Fitting a nanobody to the UPF0235 protein ENN21_09055

How can a binder grip a surface where oily side chains, exposed backbone and charges of both signs lie close together? Covering nonpolar groups is favorable, but any polar group stripped of water needs a new partner. That is the problem posed by this site on ENN21_09055, a UPF0235 protein from an unclassified Spirochaetota bacterium.

The target sequence, possibly one domain of the protein, is: MLPVYRCRPMNNMIMVDIIVSPKSSRQGVRLDDSGRIKVYLNSPPVDGKANEECLKLLSKTLGVAKTMISIERGASGRKKTLKIFGISREELAERIGKADLKK

The starting nanobody is: QVQLQESGGGLVAAGGSLRLSCAASGNIFRIEYMGWYRQAPGKERELVASISLDGRTNYADSVKGRFTISRDNAKNTVYLAMASLKPEDTAVYYCAATERFYFGARLSDEDLYDYWGQGTQVTVSS

Here is the predicted structure of the unmutated complex.
Amino acid sequence: MLPVYRCRPMNNMIMVDIIVSPKSSRQGVRLDDSGRIKVYLNSPPVDGKANEECLKLLSKTLGVAKTMISIERGASGRKKTLKIFGISREELAERIGKADLKK
Amino acid sequence: QVQLQESGGGLVAAGGSLRLSCAASGNIFRIEYMGWYRQAPGKERELVASISLDGRTNYADSVKGRFTISRDNAKNTVYLAMASLKPEDTAVYYCAATERFYFGARLSDEDLYDYWGQGTQVTVSS
């Protein structure tokens, strides 16, 4: 008898690239011309502080729990690949688009 | 983790038709975008056509009206139907794919694609 799997969160998983700009005077989320998310953070890039701020900001921006966002690649670099669960592509695009329009 | 295998290249006379296929295999979660690039000798690789998971397409001006990109999401396979072929279409054609989602992306940016095939030669004789 095969084990019964709960539907894994991967069915709602979206992989995105971000570019993090630490030590910014203003915290924010924008889109670049290539459709990558740029994340401006106040924190310096030390001891995971920028990563923690990044996850908090994206959690707030996207309306998903921080535990629904994980860094898959580039944890120590400014270019990162994230997995995001619990949000549709349409809602993700809407939330990021609203954030990009703010000044 | 994702491998791309092109097929369908070859020699064809000008005005002829050819159909390329590219199947993705391996540890696939979900391929957001697939595309075809080409590189002629001595030239930079250029976008030919791309297609999103939901079927939105983009074509280079030089092939618009002659080439059609399509995909079979169940098979993780992308196709390029090429008609009215010209000697200028002679190139190595590369399949490209990514599992990453992009917002308003110009699907022509090579940096968007994680996986690339080895290429298939298309030669159009005059």
């Amino acid at each position: 008898m095969l084990p019964v799997y709960r539907c894994r969160p991967m069915n709602n998983m979206i992989m995105v690239d971000i570019i993090v700009s630490p030590k910014s005077s203003r915290q924010g989320v924008r889109l670049d011309d290539s459709g990558r998310i740029k994340v401006y953070l106040n924190s310096p890039p030390v001891d995971g502080k920028a990563n923690e701020e990044c996850l908090k900001l994206l959690s707030k921006t996207l309306g998903v729990a921080k535990t629904m966002i994980s860094i898959e690649r580039g944890a120590s670099g400014r270019k990162k690949t994230l997995k995001i669960f619990g949000i549709s592509r349409e809602e993700l695009a809407e939330r990021i688009g609203k954030a990009d329009l703010k000044k | 983790q994702v491998q791309l295998q092109e097929s369908g290249g070859g020699l064809v006379a000008a005005g002829g038709s050819l159909r390329l296929s590219c199947a993705a295999s391996g540890n696939i979660f979900r391929i957001e975008y697939m595309g075809w690039y080409r590189q002629a000798p001595g030239k930079e690789r250029e976008l030919v056509a791309s297609i999103s998971l939901d079927g939105r397409t983009n074509y280079a001006d030089s092939v618009k009206g002659r080439f059609t990109i399509s995909r079979d999401n169940a098979k993780n396979t992308v196709y390029l139907a090429m008609a009215s072929l010209k000697p200028e279409d002679t190139a190595v054609y590369y399949c490209a794919a990514t599992e990453r989602f992009y917002f308003g992306a110009r699907l022509s940016d090579e940096d968007l694609y994680d996986y690339w095939g080895q290429g298939t030669q298309v030669t159009v004789s005059s």

Residues are numbered sequentially along each chain, without an antibody numbering scheme. All complexes here are computer models, and the binding outcomes are predictions drawn from them, not measurements. Each mutant is made from and compared with the template, the best design so far.

What do R100P and A105V do together in the binder's CDR3 loop? They are predicted to weaken binding greatly, and no reliable pose emerges. R100 lies against target M15 and forms a salt bridge with target D17, while A105 only grazes target S34 and G35. Proline cannot supply that charge pairing, a plausible cause, though the two swaps are not separated here.

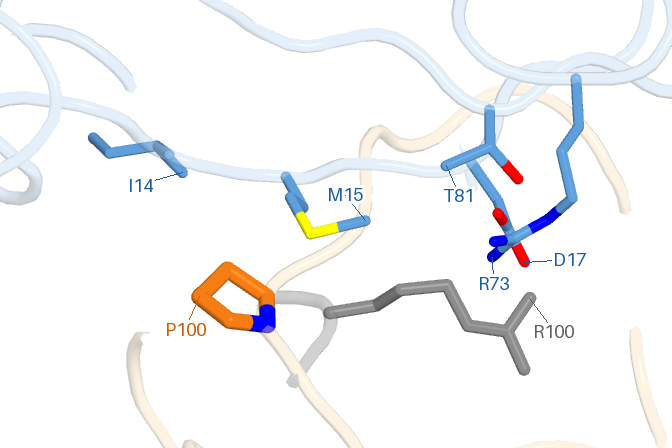
R100P is laid onto the earlier pose near target M15, D17 and R73, with the old side chain gray, the new one orange and target residues blue. Throughout, dashed lines are the polar contacts of just the one model drawn; the text counts only contacts that most of the models share.

How does F103D in CDR3 fare? It brings a large predicted loss, again without a dependable pose. The phenylalanine sits among target V16, L31, I37, L92, A93 and I96. Aspartate would probably pay heavily to bring its charge into such oily surroundings.

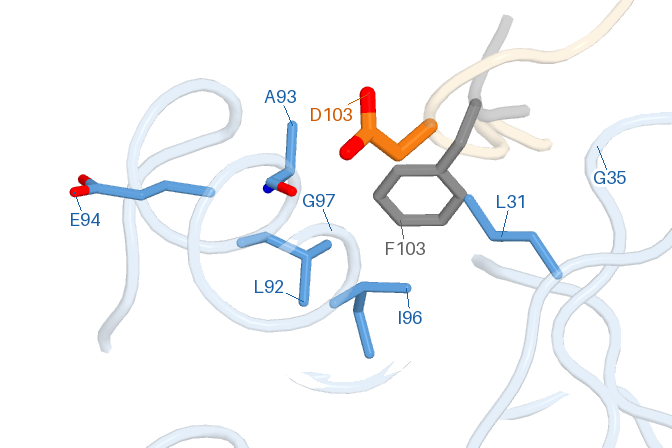
F103D is laid onto the earlier pose beside target L31, G35, L92 and A93.

What comes of pairing F101Y with Y102F in CDR3? The mutant is a better predicted binder and becomes the template. Y101 keeps the old ring's contacts with target I14 and R89 and its backbone hydrogen bond to target M15. F102 gives up a hydrogen bond to target D17 but still lies against D17 and R36, and now G35 too. That bond seems dispensable, although neither swap can be credited alone.

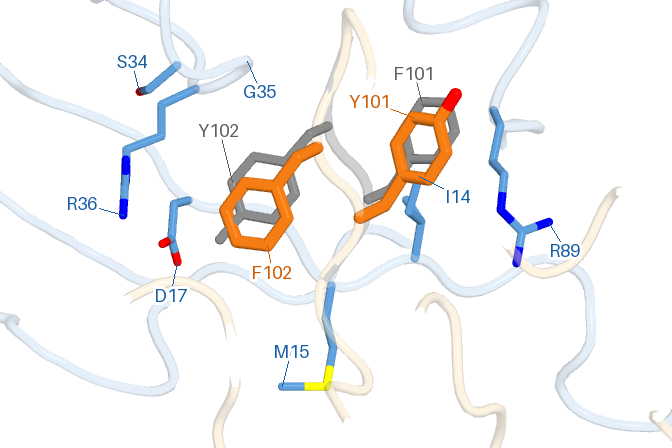
F101Y and Y102F are shown with target I14, M15, D17, R36 and R89.

What does R30Y do in CDR1? Predicted binding is essentially unchanged, so the template stays. Arginine hydrogen-bonds to the backbone of target N11 and M13. Tyrosine keeps only the bond to M13 but also rests against that residue, which may even out the trade.

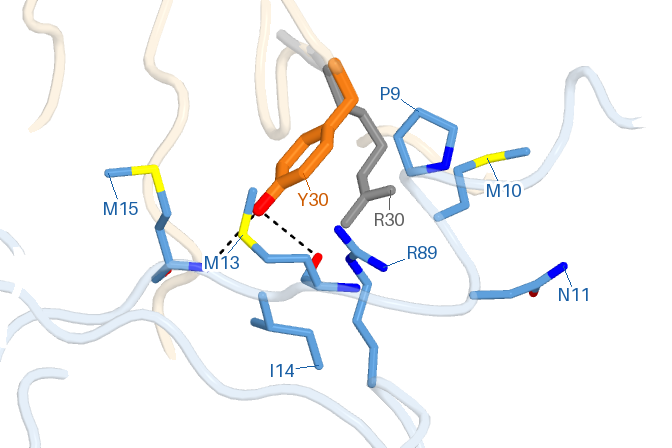
R30Y is shown with target N11, M13 and R89.

How do E99Q and D109E in CDR3 affect the design? Together they are predicted to strengthen binding, and both are carried forward. Position 99 just brushes target M15 before and after, and neither acid at 109 holds a steady contact in this comparison. The direct contacts do not explain the gain.

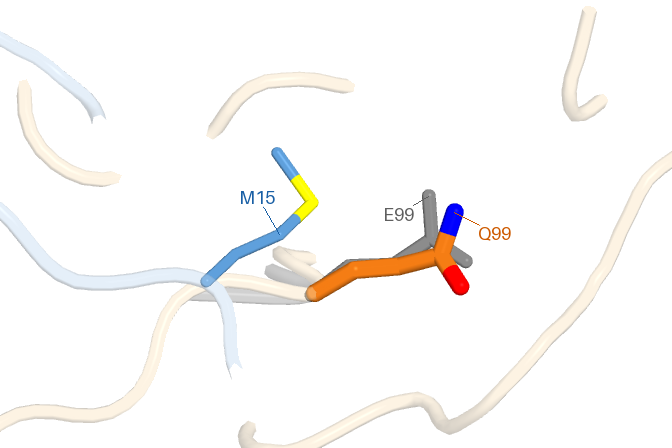
E99Q is shown beside target M15.

What about L112Q, farther along CDR3? It is predicted to boost binding and joins the template. Leucine hardly reaches target R36, whereas glutamine's amide hydrogen-bonds to the backbone of S34 in a target loop. Binder D111 also gains a salt bridge with R36. A polar side chain appears to make better use of this spot.

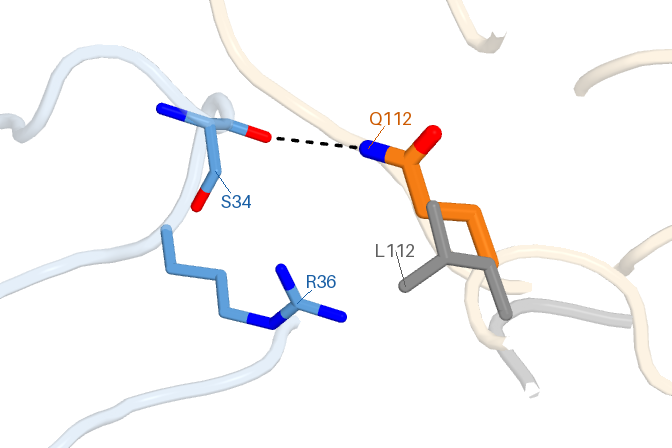
L112Q is shown with target S34 and R36.

Is Q99Y expected to help or hurt? It is expected to hurt badly. Tyrosine packs against target M15, which glutamine only skims, but binder R30 loses its hydrogen bond to target M13 and binder D114 its salt bridge with target R73. Binder D54 also comes near the like charge of target E90. The bulky ring may gain its contact by unsettling the rest of the interface.

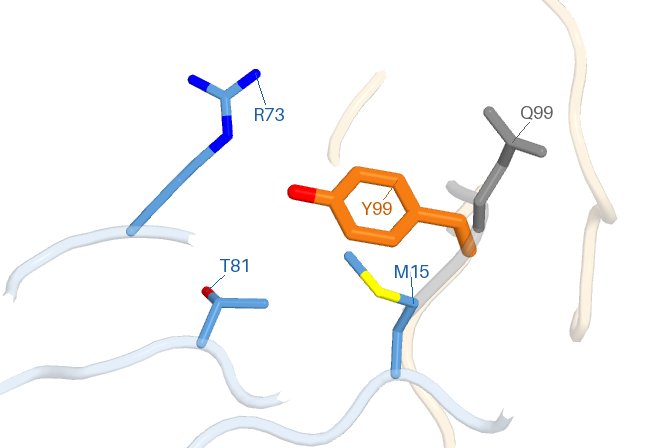
Q99Y is shown with target M15, R73 and T81.

What happens with L53M in CDR2 plus A105V in CDR3? The prediction hardly moves, and neither swap is kept. Position 53 loses its faint touch on target R89. Valine settles against target S34 and G35, but binder Q112 loses its bond to S34, perhaps cancelling the benefit. Since A105V is tolerated here, R100P looks the likelier cause of the first mutant's predicted loss.

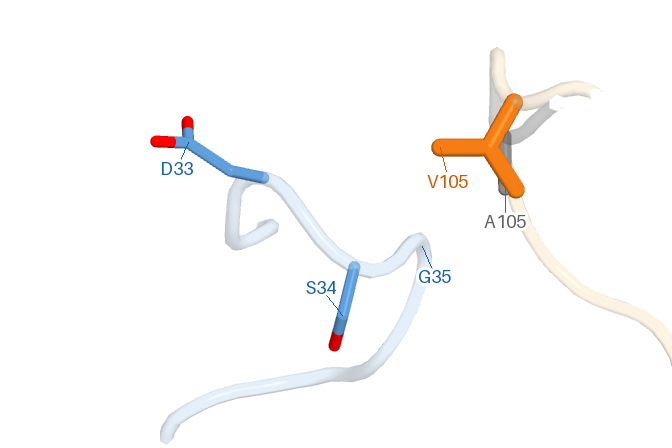
A105V is shown with target D33, S34 and G35.

How does E32I in CDR1 compare? Predicted binding stays level, and the template keeps glutamate. The salt bridge to R89, on a target helix, gives way to a glancing contact, while binder F103 gains packing against target I96. That bridge seems not to be essential in this template.

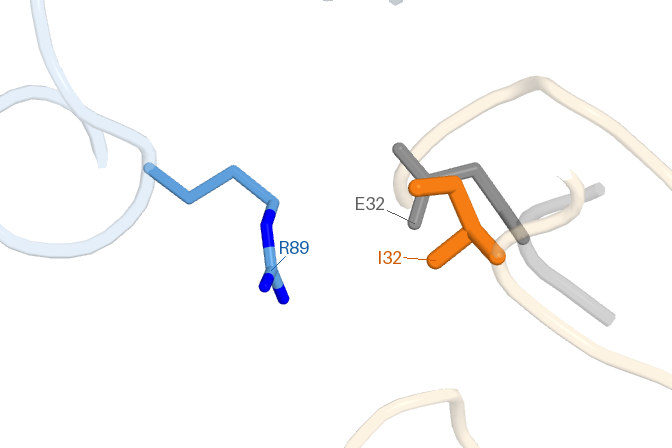
E32I is shown beside target R89.

What follows from combining F29S and R30Y in CDR1? This mutant is a much poorer predicted binder. F29 covers target M10, N11 and M13, while serine makes no lasting contact. Y30 leans on M13 but lacks arginine's hydrogen bonds to the target backbone. R30Y alone was neutral in an earlier template, so suspicion falls on losing the F29 ring, or on losing both holds at once.

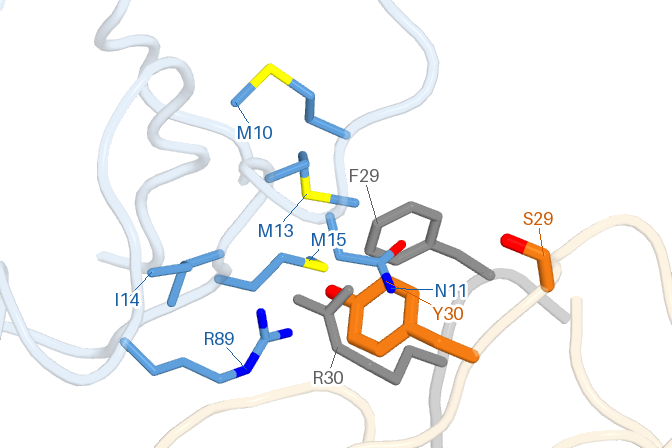
F29S and R30Y are shown with target M10, N11 and M13.

What is the effect of F103P in CDR3? It yields a predicted gain and enters the template. Proline keeps contact with target L31 and G35 but gives up V16, I37, L92, A93 and the backbone hydrogen bond to G35. Meanwhile binder Y101 gains packing on target I14 and V16, and binder E32 on target R89. Proline, nonpolar like phenylalanine, may also hold the loop in a shape that seats its neighbors better.

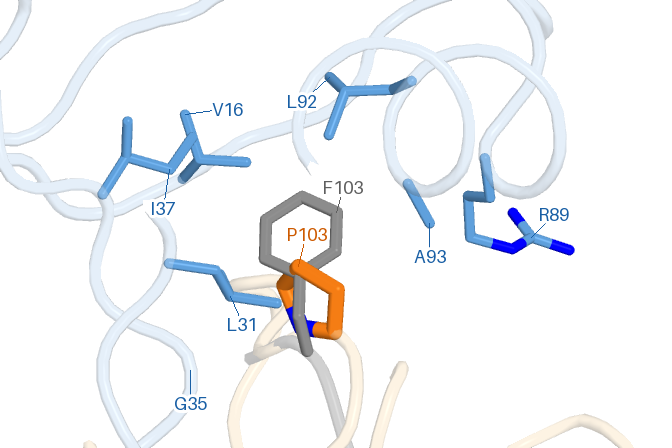
F103P is shown with target V16, L31, G35, I37, L92 and A93.

And P103T at the same position? It is predicted to diminish binding sharply. Threonine touches target L31 and A93 but leaves G35, while binder R100 comes off target M15 and binder E32 stops packing on R89. With neither proline's rigidity nor phenylalanine's broad oily face, and with a hydroxyl to satisfy, it probably suits this patch poorly.

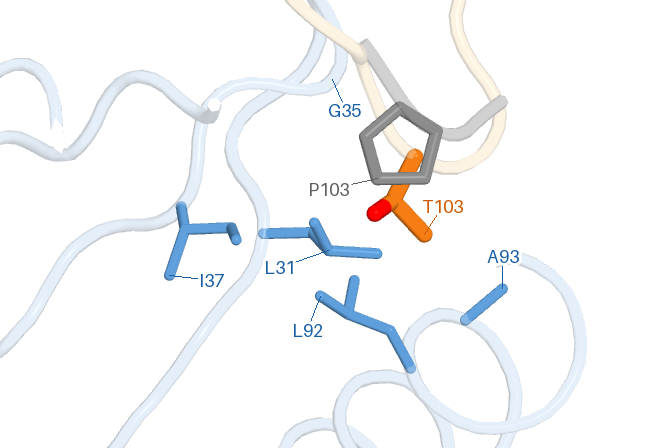
P103T is shown with target L31, G35 and A93.

Where do R30L in CDR1 and D114L in CDR3 lead? The result is a large predicted loss, with no trustworthy pose. Leucine's side chain cannot make the hydrogen bonds that R30 offers to target N11 and M13, one of which tyrosine kept when swapped in alone. D114 only grazes target R73 in this template, but it may share the blame.

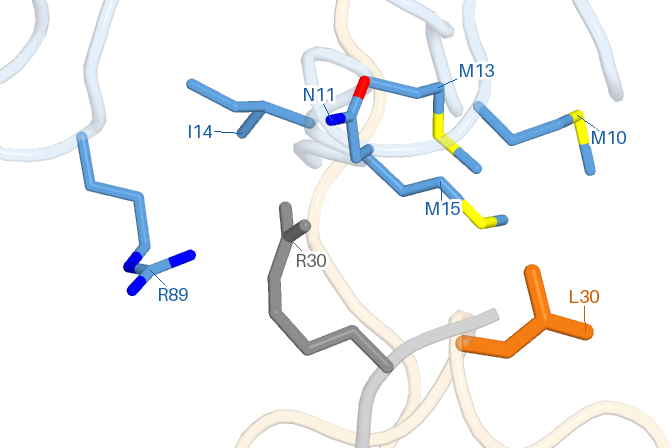
R30L is laid onto the earlier pose near target N11, M13 and R89.

How does the CDR3 swap F102K turn out? It is predicted to weaken binding greatly. The ring lies across target D17, G35 and R36, whereas lysine merely brushes S34 and G35. Binder E109 loses a salt bridge with R36, and binder Q112 its bond to S34. A flexible cation beside R36 seems a poor substitute for a flat ring.

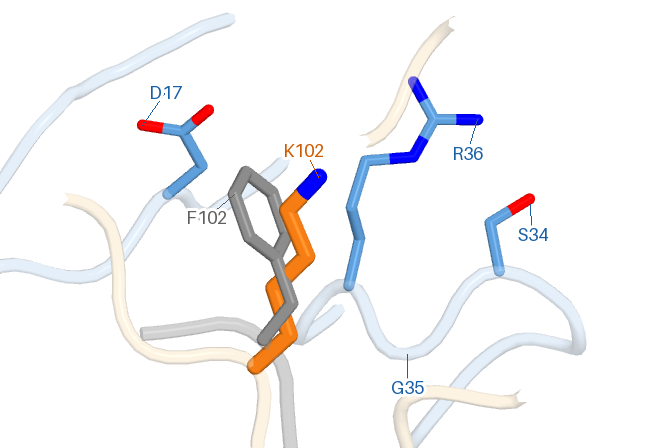
F102K is shown with target D17, S34, G35 and R36.

What does E32D do in CDR1? It is expected to hurt severely. Glutamate packs and pairs with target R89, but the shorter aspartate finds no steady partner, and the binder adopts a different pose. Isoleucine also lacked the salt bridge, with no predicted penalty in an earlier template, so that loss is an incomplete explanation. A short, unpaired charge may be costlier than a nonpolar group.

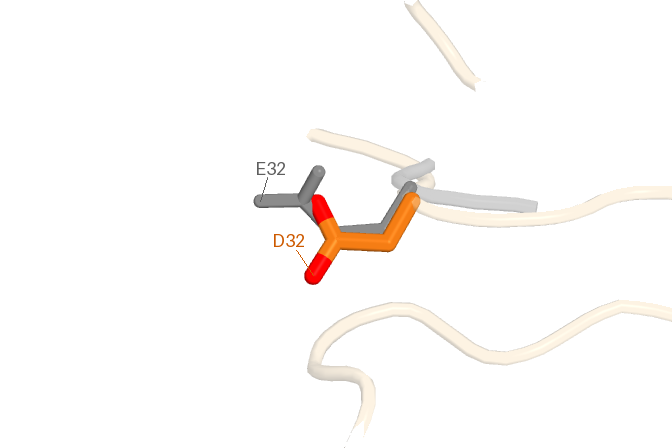
E32D is shown with the old binder laid onto the new pose, with no target residue near enough to draw.

What does F102D make of the CDR3 position beside it at 103's flank? The mutant is a far poorer predicted binder. Aspartate still touches target D17 and R36 and forms a salt bridge with R36, but it sits near D17's like charge. Binder R100 also loses its packing on target M15, and new backbone hydrogen bonds from binder Y101 and G104 do not compensate. Between opposite target charges, a neutral ring seems to fit better than either charge.

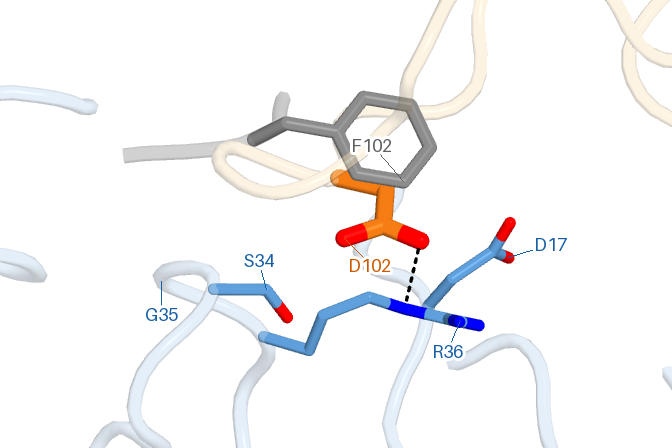
F102D is shown with target D17, G35 and R36.

The best design carries E99Q, F101Y, Y102F, F103P, D109E and L112Q. It has a confidently modeled interface and is a far better predicted binder than the start.

Its sequence is: QVQLQESGGGLVAAGGSLRLSCAASGNIFRIEYMGWYRQAPGKERELVASISLDGRTNYADSVKGRFTISRDNAKNTVYLAMASLKPEDTAVYYCAATQRYFPGARLSEEDQYDYWGQGTQVTVSS

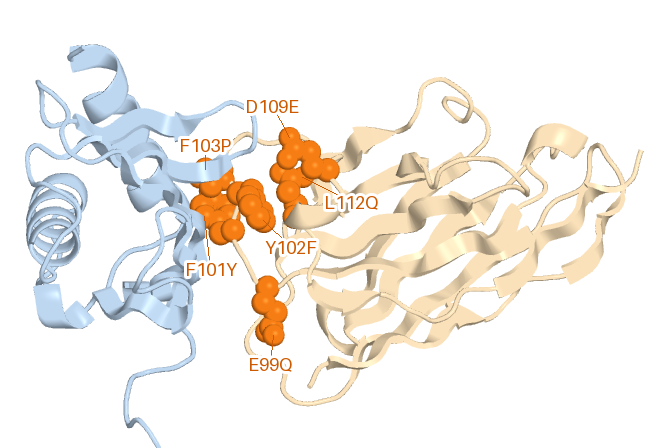
The final complex is shown with the target pale blue, the binder pale orange and the side chains that differ from the start as orange spheres.

What, then, does this target want? The predictions favor a CDR3 that follows the target strand from I14 to D17. Binder R100 pairs with D17, an aromatic at 101 packs along the strand and bonds to M15's backbone, and a neutral ring at 102 spans D17 and R36. Position 103 does best with proline against target L31 and G35, though phenylalanine also serves. Farther along, binder E109 and D111 pair with target R36, and Q112 bonds to the backbone of target S34.

In CDR1, the predictions favor a ring at 29 against target M10 and M13, a hydrogen-bonding side chain at 30, and glutamate or isoleucine at 32. They disfavor a charge at 102, aspartate or threonine at 103, tyrosine at 99, aspartate at 32 and probably proline at 100. Throughout, an added contact appears worthwhile only when the rest of the interface stays seated.